A glutamate on a helix of the UPF0235 protein HYX44_15265 stands out at this site, a charged side chain amid alanines, with a tryptophan-bearing loop nearby. The binder is a nanobody (VHH). All structures and outcomes here are computed predictions, not measurements.

Target sequence: MSKPSPTPSTPWPCLRQEGKGQTQRAVLDISVSPNAKKTELVGWHDGALRIRLAAPPVDGAANDALRKWLAHELGLSQSQVELLRGASGRRKQWALDTSIEAVAAWLATQPTLQN

Starting nanobody, the first working design: EVQLVESGGGLVQPGGSLRLSCAASGRTSSIFMMAWYRQAPGKGRELVAGIIADVYTSYADSVKGRFTISRDNAKNTLYLQMNSLRPEDTAVYYCVALTTLGPRTTFDNEKTYNYWGQGTLVTVSS

Predicted structure:
């Protein structure tokens, strides 16, 4: 069995690169708490971004709300935000059709992630 | 409004070292990303090194292992430590900053940087 290719790493455990060159995209791990009054990033949970989500605790509604919120925060269209894993779970993996630098810079500006 | 002022360039022999500095002033809390670019005579500008959040760095292949980018946020100063300098490193070096995020934001997309310093000349020659 060949060794897995080295994964580009970031100082954010929730964030990694998928693919190379012009086909690369950012992958973001998110832990969701539905049924919130407003959608907001609130911190970390086990290496994932912890997000309170203004959506009922119904998988389709939560996933749609999170897709919309991520697209808005990162300046992407909703078609550029793809759920990879965790459709029915709280821990979700999202692929973003943007650079890892754009997501890293966005994370660096979030006050709730600063210690 | 962000102003960037480079310093530390000069003439150095091959194998030598220089440390470039870039003092940032104005609305520096709005800076998301910084980088060093360089432009050799008759050439386009190219990324040398970039940095996000003091820790996430990227380097051009031609400078890996020889150059180190760092940032002192308390002093609003970006640095480039250049070791083992070669004649092909001769260029004007520019400090750049990004204050507006977008989906095309990458270290090597020079069009996304909205602030540029005046440049500092580095000449590597015997």
């Amino acid at each position: 069995m060949s060794k897995p290719s080295p994964t580009p790493s970031t100082p954010w455990p929730c964030l990694r690169q998928e693919g190379k060159g012009q086909t690369q995209r950012a992958v973001l791990d998110i832990s969701v708490s539905p049924n919130a009054k407003k959608t907001e990033l609130v911190g970390w949970h086990d290496g994932a971004l912890r997000i309170r989500l203004a959506a009922p605790p119904v998988d389709g509604a939560a996933n749609d709300a999170l897709r919309k919120w991520l697209a808005h925060e990162l300046g992407l269209s909703q078609s550029q935000v793809e759920l990879l894993r965790g459709a029915s779970g709280r821990r979700k993996q999202w692929a973003l059709d943007t650079s890892i630098e754009a997501v890293a810079a966005w994370l660096a500006t979030q006050p709730t992630l600063q210690n | 409004e962000v102003q960037l002022v480079e310093s530390g360039g000069g003439l150095v022999q091959p194998g030598g070292s220089l440390r470039l500095s870039c003092a940032a002033s104005g609305r520096t809390s709005s800076i998301f990303m910084m980088a060093w670019y360089r432009q050799a005579p008759g050439k386009g500008r190219e990324l040398v090194a970039g940095i996000i959040a003091d820790v996430y760095t990227s380097y051009a292949d031609s400078v890996k292992g020889r150059f180190t980018i760092s940032r002192d946020n308390a002093k609003n100063t970006l640095y480039l430590q250049m070791n083992s300098l070669r004649p092909e490193d001769t260029a004007v070096y520019y400090c750049v900053a990004l204050t507006t995020l977008g989906p095309r934001t990458t270290f090597d997309n020079e069009k996304t940087y909205n602030y540029w310093g005046q440049g500092t000349l580095v000449t590597v020659s015997s």

Numbering is sequential along each chain and follows no antibody scheme.

## Mutant 1

What do Phe32 to Leu in CDR1, Tyr56 to Phe in CDR2 and Leu101 to Tyr in CDR3 mean for binding?

Result: Enhanced binding is predicted, and all three edits enter the working design. Lacking the hydroxyl, Phe56 still lies against target Thr10, Pro11, Trp12 and Ile100, a largely nonpolar patch, and adds Glu101 and Ala104. Tyr101 adds target Ala102, while Leu32 only grazes target Thr109, where phenylalanine packed. No single edit can take the credit.

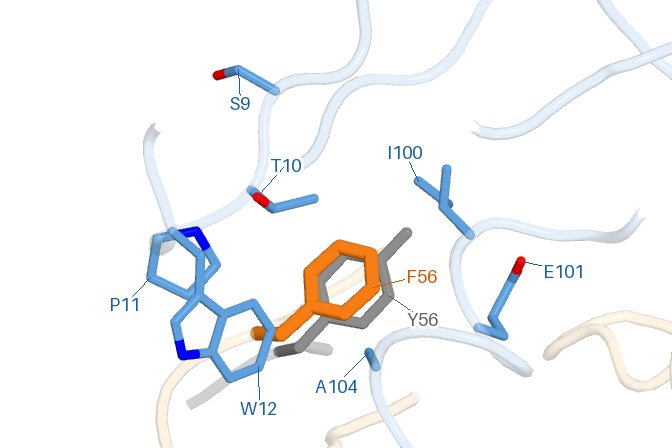
Tyr56 to Phe, with the old side chain gray, the new one orange, and target residues including Pro11, Trp12 and Ile100 blue. Throughout, dashed lines are the polar contacts of just the one model drawn; a bond that most other predictions lack is treated as absent in the text.

## Mutant 2

How do Ile52 to Asn in CDR2 and Pro103 to Leu in CDR3 affect the favourability of binding?

Result: It is predicted to fall steeply. In the working design, Ile52 rests on target Glu101 and Ala104, and Pro103 on target Leu76 and Thr98. The mutant cannot be placed reliably, so contacts cannot show which edit is responsible.

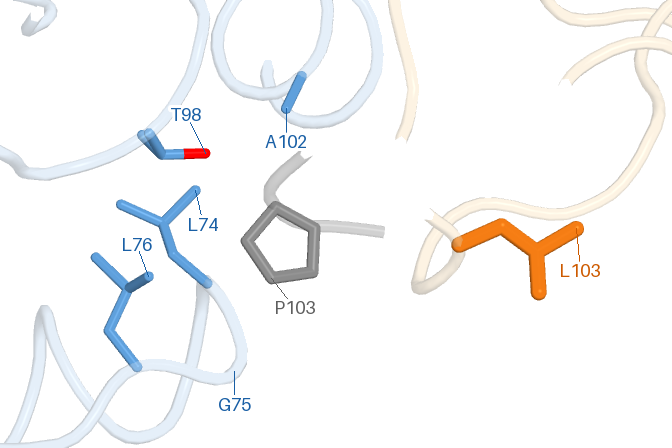
Pro103 to Leu, laid onto the earlier pose beside target Leu76 and Thr98.

## Mutant 3

If Ile52 to Tyr is introduced alone, is binding predicted to drop?

Result: Yes, sharply, and no dependable pose emerges. The large ring may not fit where isoleucine meets the target helix.

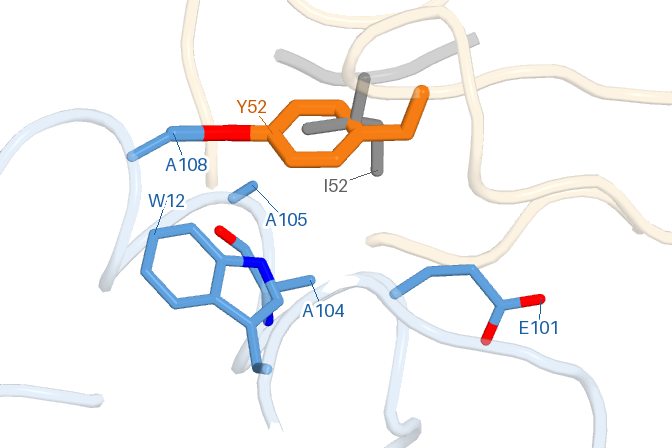
Ile52 to Tyr, with target Trp12, Glu101 and Ala104.

## Mutant 4

With Arg104 to Asn and Phe107 to Asn in CDR3, is the nanobody likely to gain or lose affinity?

Result: A large loss is expected. In the working design, Arg104 forms a salt bridge with target Asp97, while Phe107 covers target Glu101 and hydrogen-bonds to it through the backbone. A small amide may replace that ring poorly, but the edits come together and the mutant's position is uncertain.

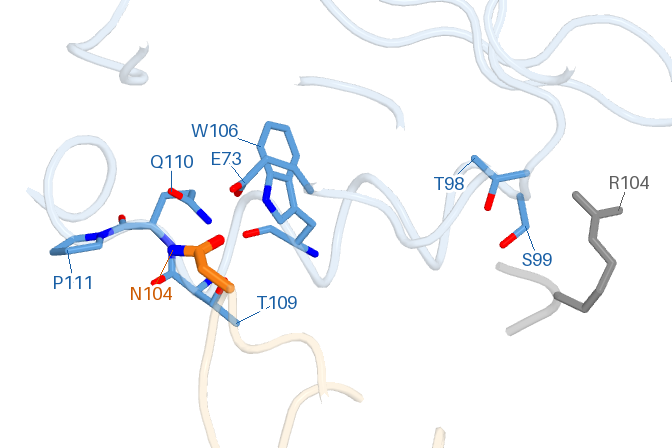
Arg104 to Asn, laid onto the earlier pose, with target residues including Thr98 and Ser99.

## Mutant 5

How does a nanobody with Pro103 to Gln and Thr105 to His compare with the working design?

Result: It probably matches it in predicted binding, and neither edit is kept. Gln103 stays against target Leu76, trading hydrogen bonds with target Thr98 and Ser99 for one to the Gly75 backbone, perhaps an even exchange. His105 retains the backbone hydrogen bond to target Ser99.

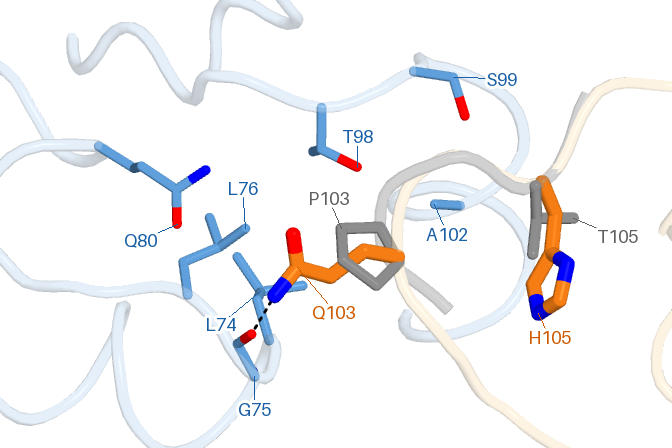
Pro103 to Gln and Thr105 to His, with target Gly75, Leu76 and Ser99.

## Mutant 6

Is the interaction likely to be reinforced by Gly102 to Ser in CDR3?

Result: Yes, reinforcement is predicted, and Ser102 joins the working design. Like glycine, it only brushes target Ala102. Elsewhere, binder Tyr101 gains packing and a hydrogen bond with target Leu74, and binder Leu32 settles on target Thr109, although binder Pro103 and Arg104 lose some contact. Serine is less flexible than glycine and may act by shaping the loop.

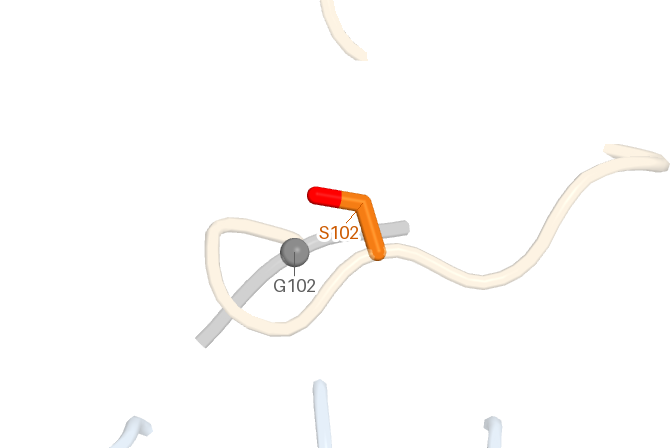
Gly102 to Ser, with no target residue close enough to draw.

## Mutant 7

What is the binding consequence of Thr105 to Met and Thr106 to His in CDR3?

Result: Modelled binding is enhanced, and both edits are carried forward. The longer Met105 reaches target Ala105 as well as Glu101 and Ala102. His106 lies against target Gln24 and Ser99, whereas threonine made only glancing contact. Binder Met33 also meets target Glu101, while binder Tyr101 leaves target Ala105 and Trp106. Either larger side chain could supply the gain.

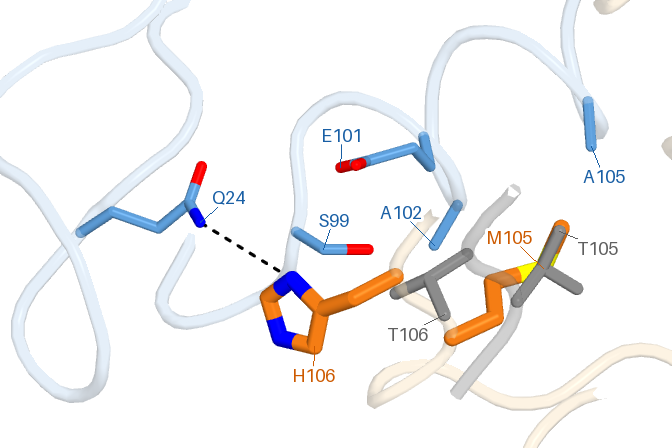
Thr105 to Met and Thr106 to His, with target Gln24, Ser99 and Ala105.

## Mutant 8

How does Ile52 to Phe affect the favourability of binding?

Result: Computed favourability goes far down. The ring leaves target Glu101 and lies along Ala104, Ala105 and Ala108. Binder Ala53 loses target Trp12, and binder Pro103 loses target Leu76 and Ser99. Since tyrosine also fares badly here, aromatic bulk seems to be the problem.

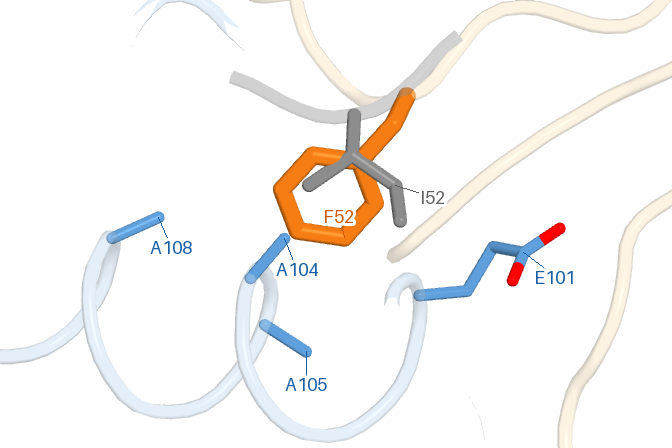
Ile52 to Phe, with target Glu101, Ala104, Ala105 and Ala108.

## Mutant 9

Suppose Pro103 to Asn is introduced. Is binding predicted to drop?

Result: No, it is predicted to stay level, and proline remains. Asn103 keeps target Leu76 and Thr98, loses the Ser99 hydrogen bond and gains one to the Gly75 backbone. As with glutamine, the amide may repay what is lost.

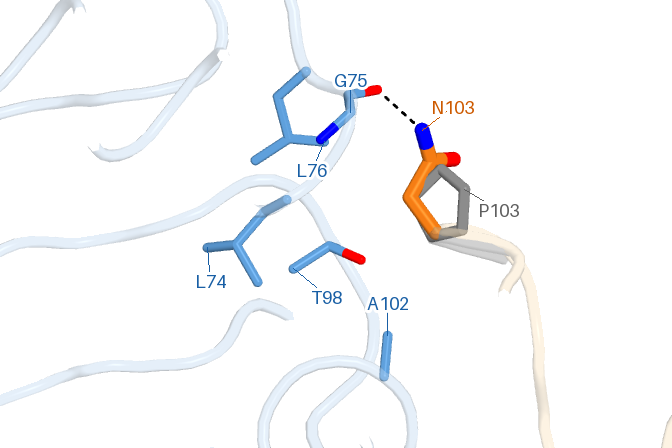
Pro103 to Asn, with target Gly75, Leu76 and Thr98.

## Mutant 10

Are Pro103 to Glu and Met105 to Ile likely to raise or lower affinity?

Result: Lower affinity is predicted. Glu103 loses the hydrogen bond with target Ser99, and its carboxylate cannot donate one to target Gly75 as an amide can. Ile105 falls short of target Ala105, and binder Met33 leaves target Glu101. Either edit may contribute.

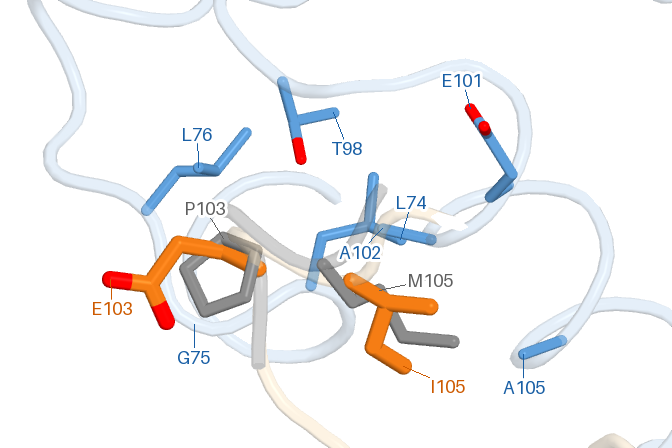
Pro103 to Glu and Met105 to Ile, with target Leu76, Thr98 and Ala105.

## Mutant 11

How do Ala53 to Ser, Pro103 to Tyr and Phe107 to Leu fare against the working design?

Result: The mutant is predicted to underperform it. In CDR2, the more polar Ser53 only skims target Trp12, where alanine packed. Tyr103 and Leu107 preserve their predecessors' contacts, though binder Met33 loses target Glu101. Looser packing at the tryptophan is a plausible cause, but it is not isolated.

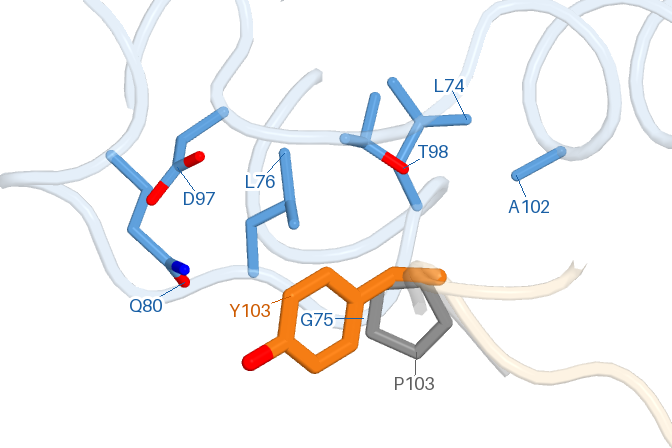
Pro103 to Tyr, with target Leu76, Asp97 and Thr98.

## Mutant 12

Is Arg104 to Tyr likely to reinforce the interaction?

Result: No, predicted binding is left about as it is, and arginine stays. Tyr104 gives up the salt bridge and hydrogen bond to target Asp97 and the packing on target Thr98, and merely grazes target Gln80. The salt bridge apparently adds little, perhaps because water competes for both charges.

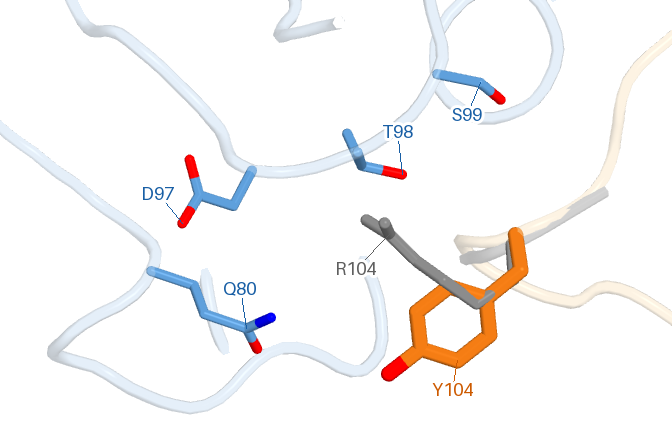
Arg104 to Tyr, with target Gln80, Asp97 and Thr98.

## Mutant 13

What happens to binding with Tyr101 to Phe, Met105 to Leu and His106 to Thr?

Result: It is predicted to be essentially unaltered, and the edits are not kept. Phe101 still lies against target Leu74 and Ala102, without the hydrogen bond. Leu105 misses target Ala105, and Thr106 trades target Gln24 and Ser99 for Glu101. New hydrogen bonds from binder Arg104 to the target backbone at Gln24 and Thr98 may compensate.

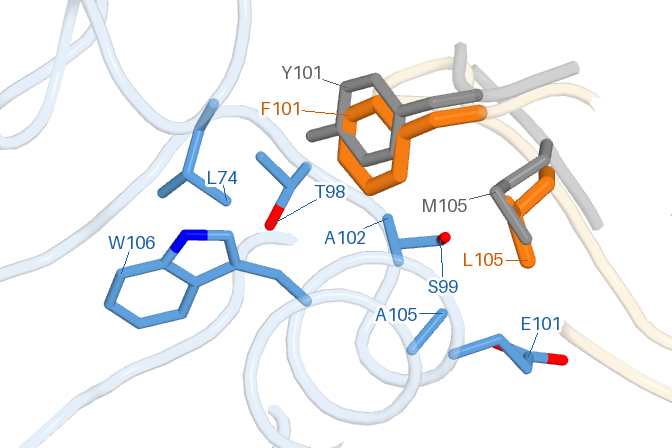
Met105 to Leu and Tyr101 to Phe, with target Leu74, Glu101 and Ala102.

## Mutant 14

How does the favourability of binding respond to Tyr101 to Asp and Ser102 to Met?

Result: It is computed to drop greatly. Asp101 has no lasting target contact, while Met102, like serine, only brushes target Ala102. A small charged group probably suits target Leu74 poorly, though methionine could also disturb the loop.

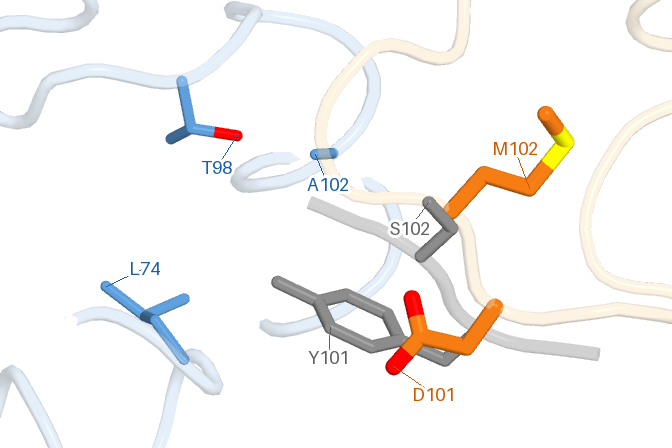
Tyr101 to Asp and Ser102 to Met, with target Leu74, Thr98 and Ala102.

## Mutant 15

If Phe56 to Tyr and Met105 to Ile are introduced, is binding predicted to drop?

Result: Yes, a drop is predicted. Tyr56 loses target Glu101 and Ala104, reversing the shift in Mutant 1, and Ile105 loses target Ala105. The Leu105 mutant also lacks that contact yet holds level, so the added hydroxyl or isoleucine's branching near the backbone may matter more.

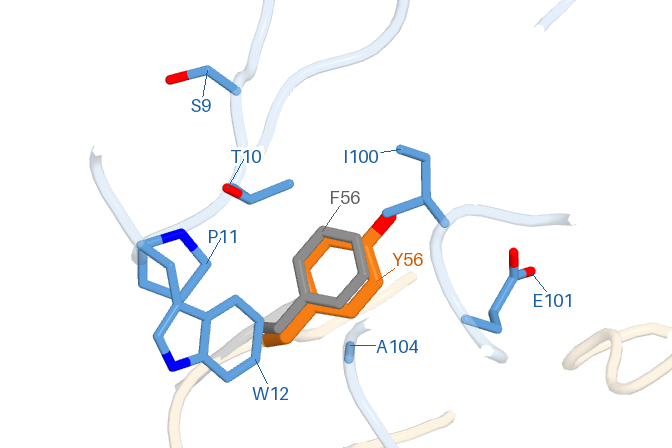
Phe56 to Tyr, with target Trp12, Ile100, Glu101 and Ala104.

## Which design ranks highest?

Mutant 7 does, carrying Leu32, Phe56, Tyr101, Ser102, Met105 and His106. Its predicted binding is far better than the starting nanobody's, and its interface is modelled with moderate confidence.

Final sequence: EVQLVESGGGLVQPGGSLRLSCAASGRTSSILMMAWYRQAPGKGRELVAGIIADVFTSYADSVKGRFTISRDNAKNTLYLQMNSLRPEDTAVYYCVALTTYSPRMHFDNEKTYNYWGQGTLVTVSS

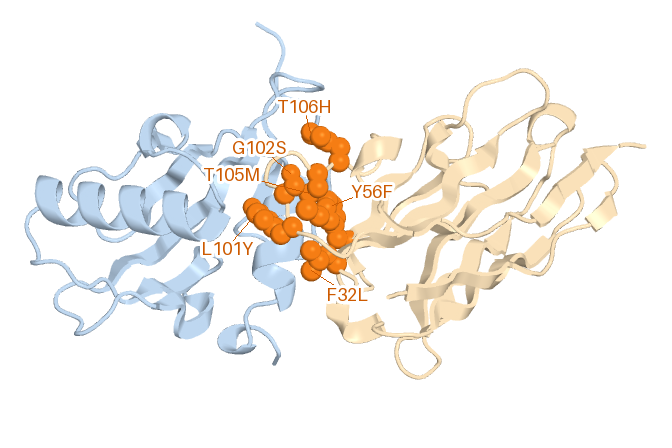
The final complex, with the target pale blue, the binder pale orange and side chains that differ from the start as orange spheres.

## What does this target want from a binder?

The predictions favour packing around target Glu101, supplied by binder Met33, Ile52, Phe56, Met105 and Phe107. In CDR2 they clearly prefer isoleucine to an aromatic ring at 52. Less certainly, because those edits come in groups, they favour nonpolar Ala53 and Phe56 beside target Trp12.

In CDR3 they prefer serine to glycine at 102. Grouped edits suggest aromatic rings at 101 and 107, and methionine at 105 with histidine at 106, though leucine with threonine there also appears workable. Position 103 accepts proline or an amide, and the salt bridge from 104 appears dispensable.

Above all, the predictions argue against rings at binder position 52. Small polar or charged replacements at 52, 101 and 107, and isoleucine at 105, also deserve caution, although each appears only alongside other edits.